# Reading a minibinder's interface with a CdiI immunity protein

Target, a CdiI immunity protein domain-containing protein from Xanthomonadaceae: MDHRAAILAKLASFDEPTAPLIDELRSMGWDWTGEPLLVLTAEHFLTVMDRFLSGRLTADQVEEWAENLEQREDVGFASGKEELLDEMLFFLANPSINYGITQESVSRLRQRLLEG

Starting binder, 72 residues: MSEKERRFLRLLLRVIRRHAKIFRVIAERAEELEKNEEGSAEDIIELIEIVKKYLEKFRDRLERMEEAVRKQ

The two are predicted to dock like this:
Amino acid sequence: MDHRAAILAKLASFDEPTAPLIDELRSMGWDWTGEPLLVLTAEHFLTVMDRFLSGRLTADQVEEWAENLEQREDVGFASGKEELLDEMLFFLANPSINYGITQESVSRLRQRLLEG
Amino acid sequence: MSEKERRFLRLLLRVIRRHAKIFRVIAERAEELEKNEEGSAEDIIELIEIVKKYLEKFRDRLERMEEAVRKQ
Repeated sequence: MDHRAAILAKLASFDEPTAPLIDELRSMGWDWTGEPLLVLTAEHFLTVMDRFLSGRLTADQVEEWAENLEQREDVGFASGKEELLDEMLFFLANPSINYGITQESVSRLRQRLLEG
Repeated sequence: MSEKERRFLRLLLRVIRRHAKIFRVIAERAEELEKNEEGSAEDIIELIEIVKKYLEKFRDRLERMEEAVRKQ
């Protein structure tokens, strides 16, 4: 659990290459028994959105971050914000069927997150 | 059904519901394209490729879930 949780935390912080982290998760198989090992918070999303808006992440990188975390059995959402954060993850992981990842769309999502 | 089996089923339901949402959104995009006089064959091909992408992702996730259930 410590190792899997540590890898998930690294995916969430998005500070290192993700392909090796994904490969490690796949090698561990699907071994879970209860509570999520990573709980995504508004701060996780705000950090990534702010890095994008300041030009430190590309749209492809934001999509990659969201795709790595979407639909995982070991990832949950902060209490009281589950629907909002799940919707945010959906939009960021699936830009080709939504509004895309642009200065305008991310600014709008960020505003919704701060209000919500 | 054991508690572990209930968790597998709940997680499978989450995956199915997400992909149902994905395909509903894709269908909405196709409906919008049908109304758009400026739409083209390239737009239709793009939608097809999107559907194929999500079918592959869905299959891959289901295969991994099945493997996990069989190992239990």

The binder's two helices face a site built largely from target loops. It offers aromatic surfaces (Trp30, Trp32, Phe90), an aliphatic one (Ile97), acids (Glu67, Glu70, Glu73, Asp86) and amides (Gln71, Asn94). Every structure and binding effect here is computed rather than measured.

Each trial makes substitutions in the working design, the best binder so far.

## 1. Ile22Ser/Ile26Leu

Both binder isoleucines pack against target Ile97. Is the predicted result a gain, a loss or a wash?

Prediction: A loss. Leu26 keeps the contact, but Ser22 only grazes Phe90 and Ile97. Small, polar serine probably covers this greasy patch poorly, and new polar contacts elsewhere do not compensate.

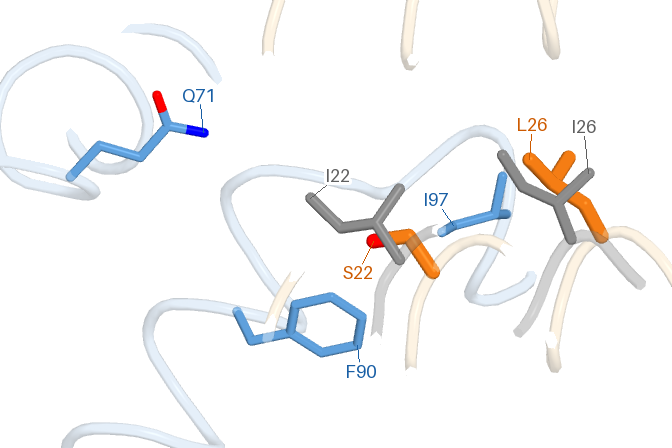
Ile22Ser/Ile26Leu near Gln71, Phe90 and Ile97, with old side chains gray, new ones orange and target residues blue. Here and below, any dashes link polar atoms that lie close in one sampled model; some don't hold up in repeat predictions, and the text doesn't count them.

## 2. Phe8Leu/Val15Phe/Tyr54Arg/Met65Ala

Phe8 rests on target Trp32, while Val15 and Met65 brush Gln71 and Trp30. Tyr54 hydrogen-bonds to Asn94 and packs on Ile97. Is this variant expected to bind more weakly?

Prediction: Yes, more weakly. Phe15 and Ala65 reach Trp32 as Leu8 loosens, and Arg54 pairs with Glu70. The pose shifts, and binder Arg18 loses Glu70, Gln71 and Phe90, so the new salt bridge may simply displace an old one.

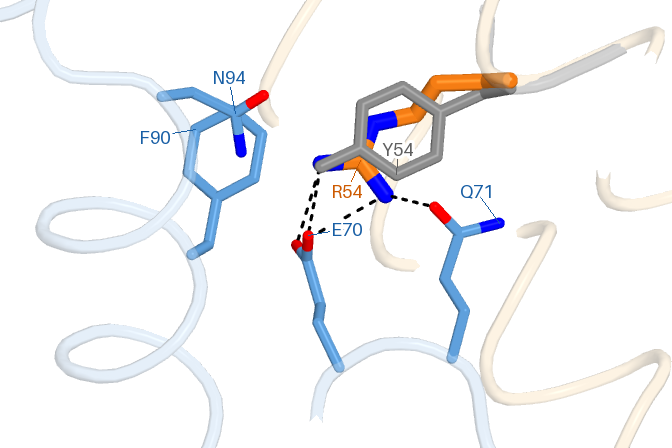
Tyr54Arg near target Glu70, Gln71, Phe90 and Asn94, with the old binder laid onto the new pose.

## 3. Ile26Phe/Arg29Gln/Lys53Glu/Ala68Phe

Ile26 packs on target Ile97, whose backbone Arg29 hydrogen-bonds. Lys53 skims Glu63 and Ser96, and Ala68 sits against Trp30. If built, would this variant be expected to beat the working design?

Prediction: Probably not; it falls far short. No reliable bound arrangement emerges. Two bulky rings might crowd the interface, but there are no contacts to confirm that.

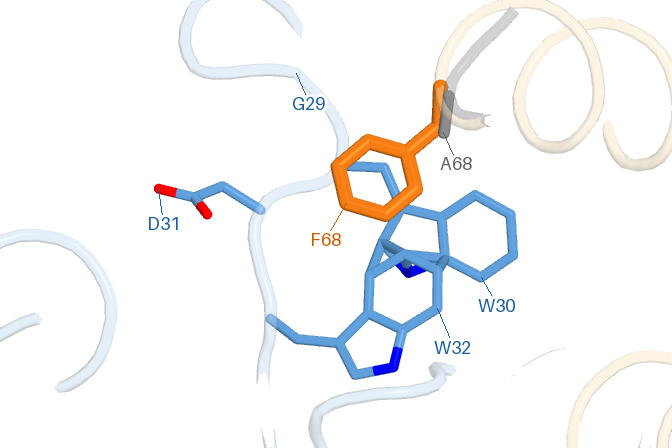
Ala68Phe near target Trp30, Asp31 and Trp32, with the variant laid onto the earlier pose.

## 4. Arg18Leu/Ile22Met/Ile50Lys/Ala68Gln

Arg18 forms salt bridges with target Glu70 and Asp86 and packs on Gln71 and Phe90. Ile22 meets Ile97, Ile50 grazes it, and Ala68 touches Trp30. Predicted gain, loss or wash?

Prediction: Loss. The pose shifts and Leu18 retains only Gln71. Met22 finds Phe90, Lys50 bonds to Asn94 and Gln68 stays on Trp30, apparently too little to replace arginine's polar links.

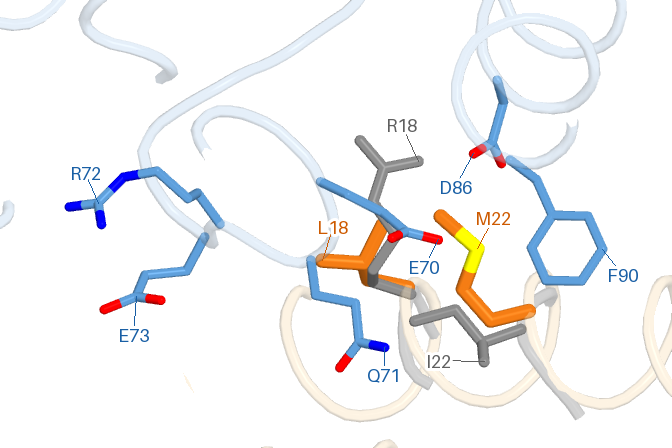
Arg18Leu/Ile22Met near target Glu70, Gln71, Asp86 and Phe90, with the old binder laid onto the new pose.

## 5. Arg7Lys/Phe8Met/Arg64Glu/Met65Phe

Arg7 hydrogen-bonds to the backbone of target Thr33, and Phe8 packs on Trp32. Arg64 lies near the like-charged Arg26, and Met65 brushes Trp30. Does this make a weaker binder in the model?

Prediction: Not weaker, just about equivalent. Lys7 loses the bond, Met8 keeps Trp32, Glu64 removes the like-charge pairing, and Phe65 packs on both tryptophans. Gains and losses may cancel.

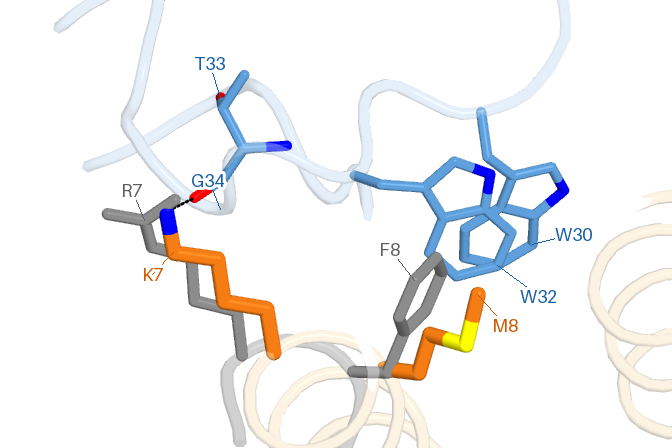
Arg7Lys/Phe8Met near target Trp30, Trp32, Thr33 and Gly34.

## 6. Arg7Lys/Tyr54Ser/Lys57Arg/Met65Ala

Arg7 holds target Thr33, Tyr54 spans Asn94 and Ile97, Lys57 pairs with Glu67, and Met65 skims Trp30. Would this variant be predicted to outdo the working design?

Prediction: Probably not; it falls short. Arg57 preserves the salt bridge and Ala65 still skims Trp30, but Lys7 and Ser54 make no lasting contact. Losing tyrosine's ring and reach is a plausible cost.

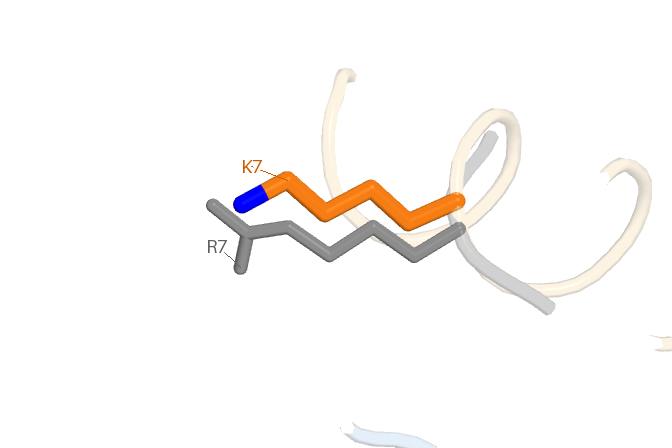
Arg7Lys, with the old binder laid onto the new pose and no target residue close enough to draw.

## 7. Ile26Lys/Tyr54Phe

Both original residues pack on target Ile97, and Tyr54 also hydrogen-bonds to Asn94. What does the computation give: gain, loss or wash?

Prediction: A large loss, with no dependable pose. Lysine brings charge to a hydrophobic contact, and phenylalanine lacks the bonding hydroxyl. Either could be responsible.

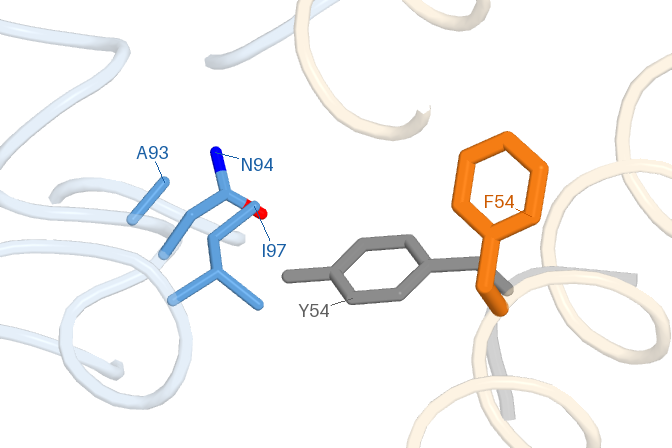
Tyr54Phe near target Ala93, Asn94 and Ile97, with the variant laid onto the earlier pose.

## 8. Arg64Leu

Binder Arg64 sits close to target Arg26, positive beside positive. Does leucine here weaken predicted binding?

Prediction: No, the two are about equal. Leu64 only grazes Trp30. The repulsion is probably mild, perhaps because water screens the charges.

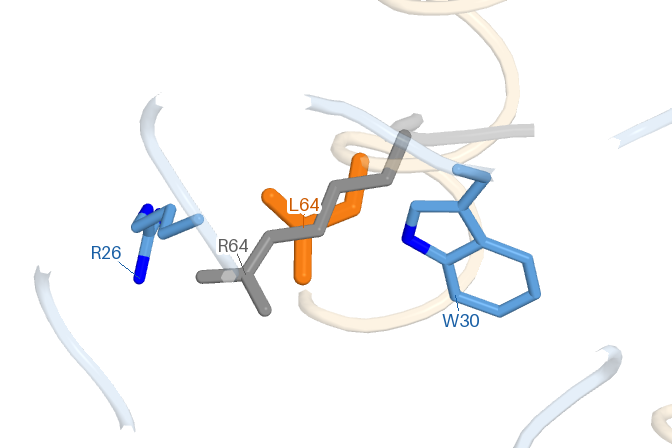
Arg64Leu near target Arg26 and Trp30.

## 9. Arg18Gln

Arg18 bridges target Glu70 and Asp86 while lying against Gln71 and Phe90. Would a glutamine version be expected to bind better?

Prediction: Probably not; it does worse. Gln18 keeps only Gln71, as leucine did. This lone substitution shows that the position matters, and suggests that polarity without sufficient reach is not enough.

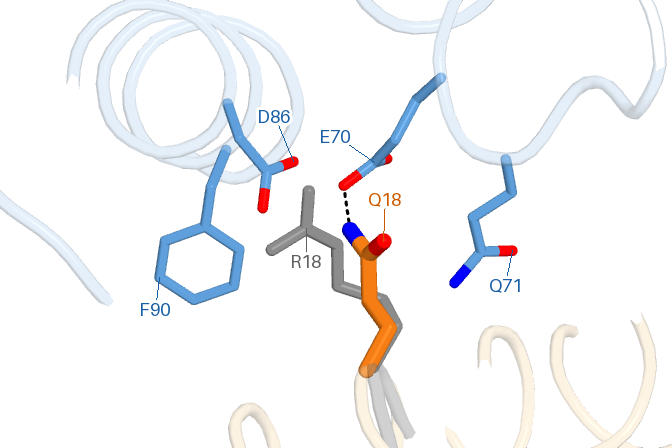
Arg18Gln near target Glu70, Gln71, Asp86 and Phe90.

## 10. Phe8Met/Leu11Val/Arg29His/Arg64Glu

Phe8 and Leu11 pack on target Trp32, with Leu11 also on Glu73. Arg29 bonds to the Ile97 backbone, and Arg64 neighbors Arg26. Gain, loss or wash in the model?

Prediction: A wash. Met8 and Val11 preserve the packing, Val11 adds Trp30, and His29 keeps the backbone bond. Glu64 merely brushes Trp30. The replacements seem to do much the same jobs.

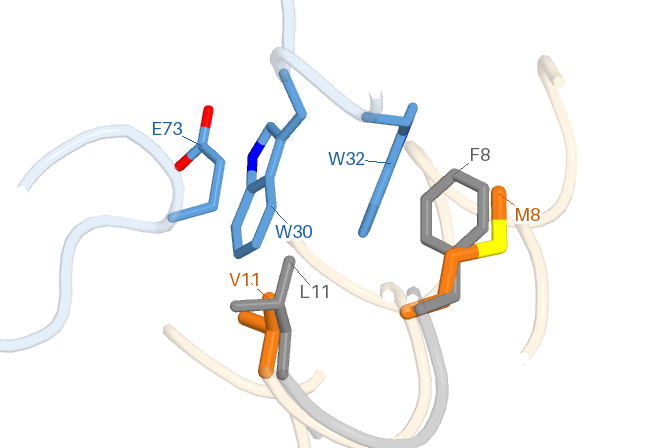
Leu11Val/Phe8Met near target Trp30, Trp32 and Glu73.

## 11. Phe8Met/Arg18Tyr

Phe8 lies on target Trp32, and Arg18 has its salt bridges to Glu70 and Asp86. Is the variant a weaker binder by prediction?

Prediction: Not weaker; stronger, in fact, and it becomes the working design. Met8 stays on Trp32. Tyr18 hydrogen-bonds to Glu70 and Asn94 and packs against Glu70, Gln71 and Phe90. A rigid ring tipped with a hydroxyl suits this mixed surface. Tyrosine is the likelier contributor, since Met8 appeared in two even results, though it is never tested alone.

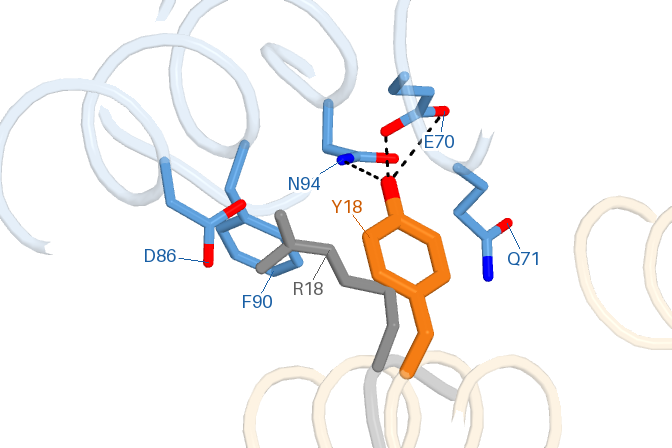
Arg18Tyr near target Glu70, Gln71, Asp86, Phe90 and Asn94.

## 12. Arg7Glu/Tyr18Trp

Arg7 now bonds to the backbone of target Trp32, and Tyr18 links Glu70 and Asn94. Would this pair be expected to beat the working design?

Prediction: Probably not; it falls behind. Glu7 loses the backbone bond, and Trp18 keeps only Gln71. Aromatic bulk apparently cannot replace a well-placed hydroxyl, although Glu7 may share the blame.

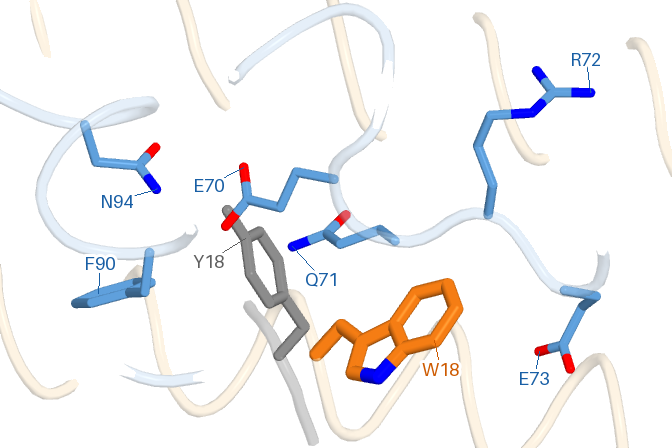
Tyr18Trp near target Glu70, Gln71, Phe90 and Asn94.

## 13. Met8Lys/Tyr54Arg

Met8 packs on target Trp32, and Tyr54 on Asn94 and Ile97. Is the forecast a gain, a loss or a wash?

Prediction: A large loss. Lys8 still touches Trp32, but binder Lys4 and Arg7 let go of it. Arg54 binds Glu70 and Asn94 yet leaves Ile97, as does binder Ile22. New salt bridges seem a poor exchange for this packing.

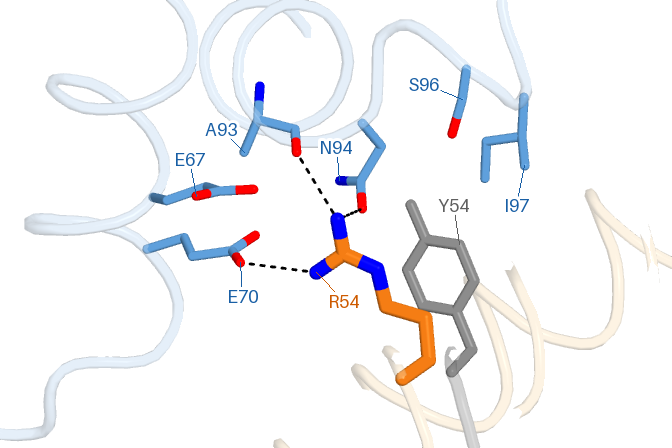
Tyr54Arg near target Glu67, Glu70, Asn94 and Ile97.

## 14. Lys57Gln/Arg64Gln

Lys57 pairs with target Glu67, while Arg64 rests against Arg26. Is binding expected to weaken?

Prediction: No, it stays about level. Gln57 brushes Gln71 and Gln64 brushes Trp30. Since removing the charge at 64 changed little earlier, the Glu67 salt bridge is probably dispensable too.

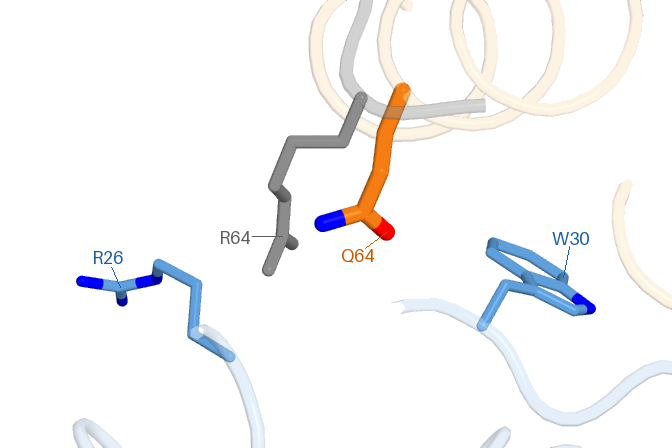
Arg64Gln near target Arg26 and Trp30.

## 15. Leu11Gln/Arg17Glu/Lys21Arg/Met65Phe

Leu11 packs on target Trp30, Trp32 and Glu73, Lys21 on Phe90, and Met65 on Trp30. Arg17 has no stable partner. Would this variant be predicted to surpass the working design?

Prediction: Most likely, yes, and all four substitutions carry forward. Gln11 hydrogen-bonds to Trp30 and the Asp31 backbone while still packing on Trp32 and Glu73. Arg21 adds a salt bridge to Asp86, Phe65 covers both tryptophans, and Glu17 remains unengaged. Adding polar bonds while retaining packing may explain the gain, but no single substitution can claim it.

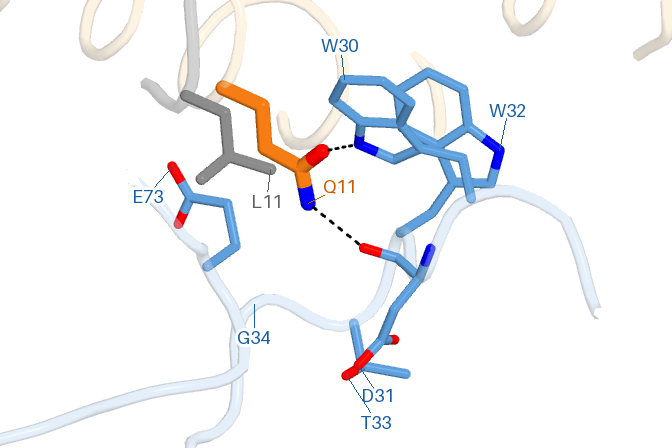
Leu11Gln near target Trp30, Asp31, Trp32 and Glu73.

## 16. Arg64Glu

Binder Arg64 still neighbors target Arg26. Is reversing its charge a predicted gain, loss or wash?

Prediction: A wash. Glu64 only skims Arg26 and Trp30 and forms no salt bridge, while binder Arg14 loses one with Glu73. Opposite charges probably need closer contact to help.

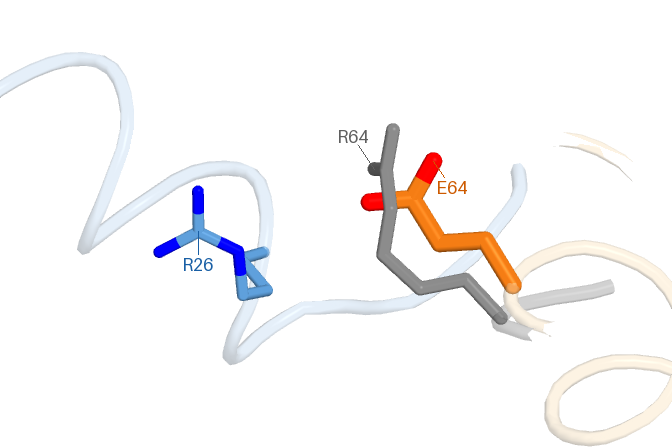
Arg64Glu near target Arg26.

## 17. Arg61Lys

In the working design, Arg61 only grazes target Trp30 and Gln71. Does lysine make a weaker binder in the model?

Prediction: Not weaker but stronger, and Lys61 is kept. It hydrogen-bonds to the Gln71 backbone, as Arg61 did in the starting design. In the present interface, lysine's compact tip may fit that spot more easily.

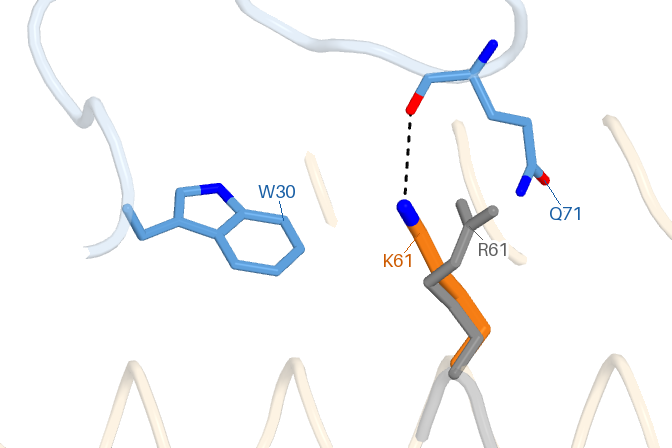
Arg61Lys near target Trp30 and Gln71.

## What this target wants

The best design combines Phe8Met/Leu11Gln/Arg17Glu/Arg18Tyr/Lys21Arg/Arg61Lys/Met65Phe. It is predicted to bind far better than the start, with a confidently modelled interface.

Final binder: MSEKERRMLRQLLRVIEYHARIFRVIAERAEELEKNEEGSAEDIIELIEIVKKYLEKFRDKLERFEEAVRKQ

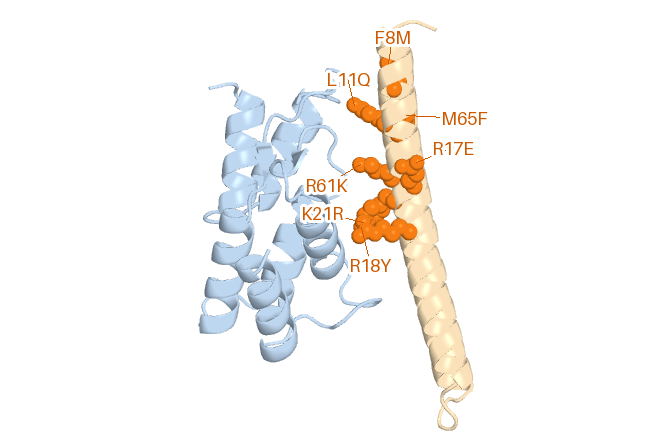
The final complex, target pale blue and binder pale orange, with side chains that differ from the start as orange spheres.

The predictions favor hydrophobic cover on two patches. Binder Ile22, Val25 and Ile26 cover the target's Phe90 and Ile97 patch, while Met8, Phe65, Ala68 and Val69 cover the Trp30 and Trp32 patch.

Between the patches, they favor side chains that both pack and hydrogen-bond: Tyr18 against target Glu70 and Asn94, and Tyr54 against Asn94 and Ile97. Binder Arg7, Gln11 and Lys61 bond to the target's backbone, and Arg21 pairs with Asp86. Position 64 tolerates varied chemistry, and 57 appears flexible too.

The predictions discourage leucine, glutamine or tryptophan at 18, replacing Tyr54, and putting polar or charged residues at 8, 22 or 26, though most of that evidence comes from combined substitutions. Above all, they disfavor giving up packing to gain a salt bridge.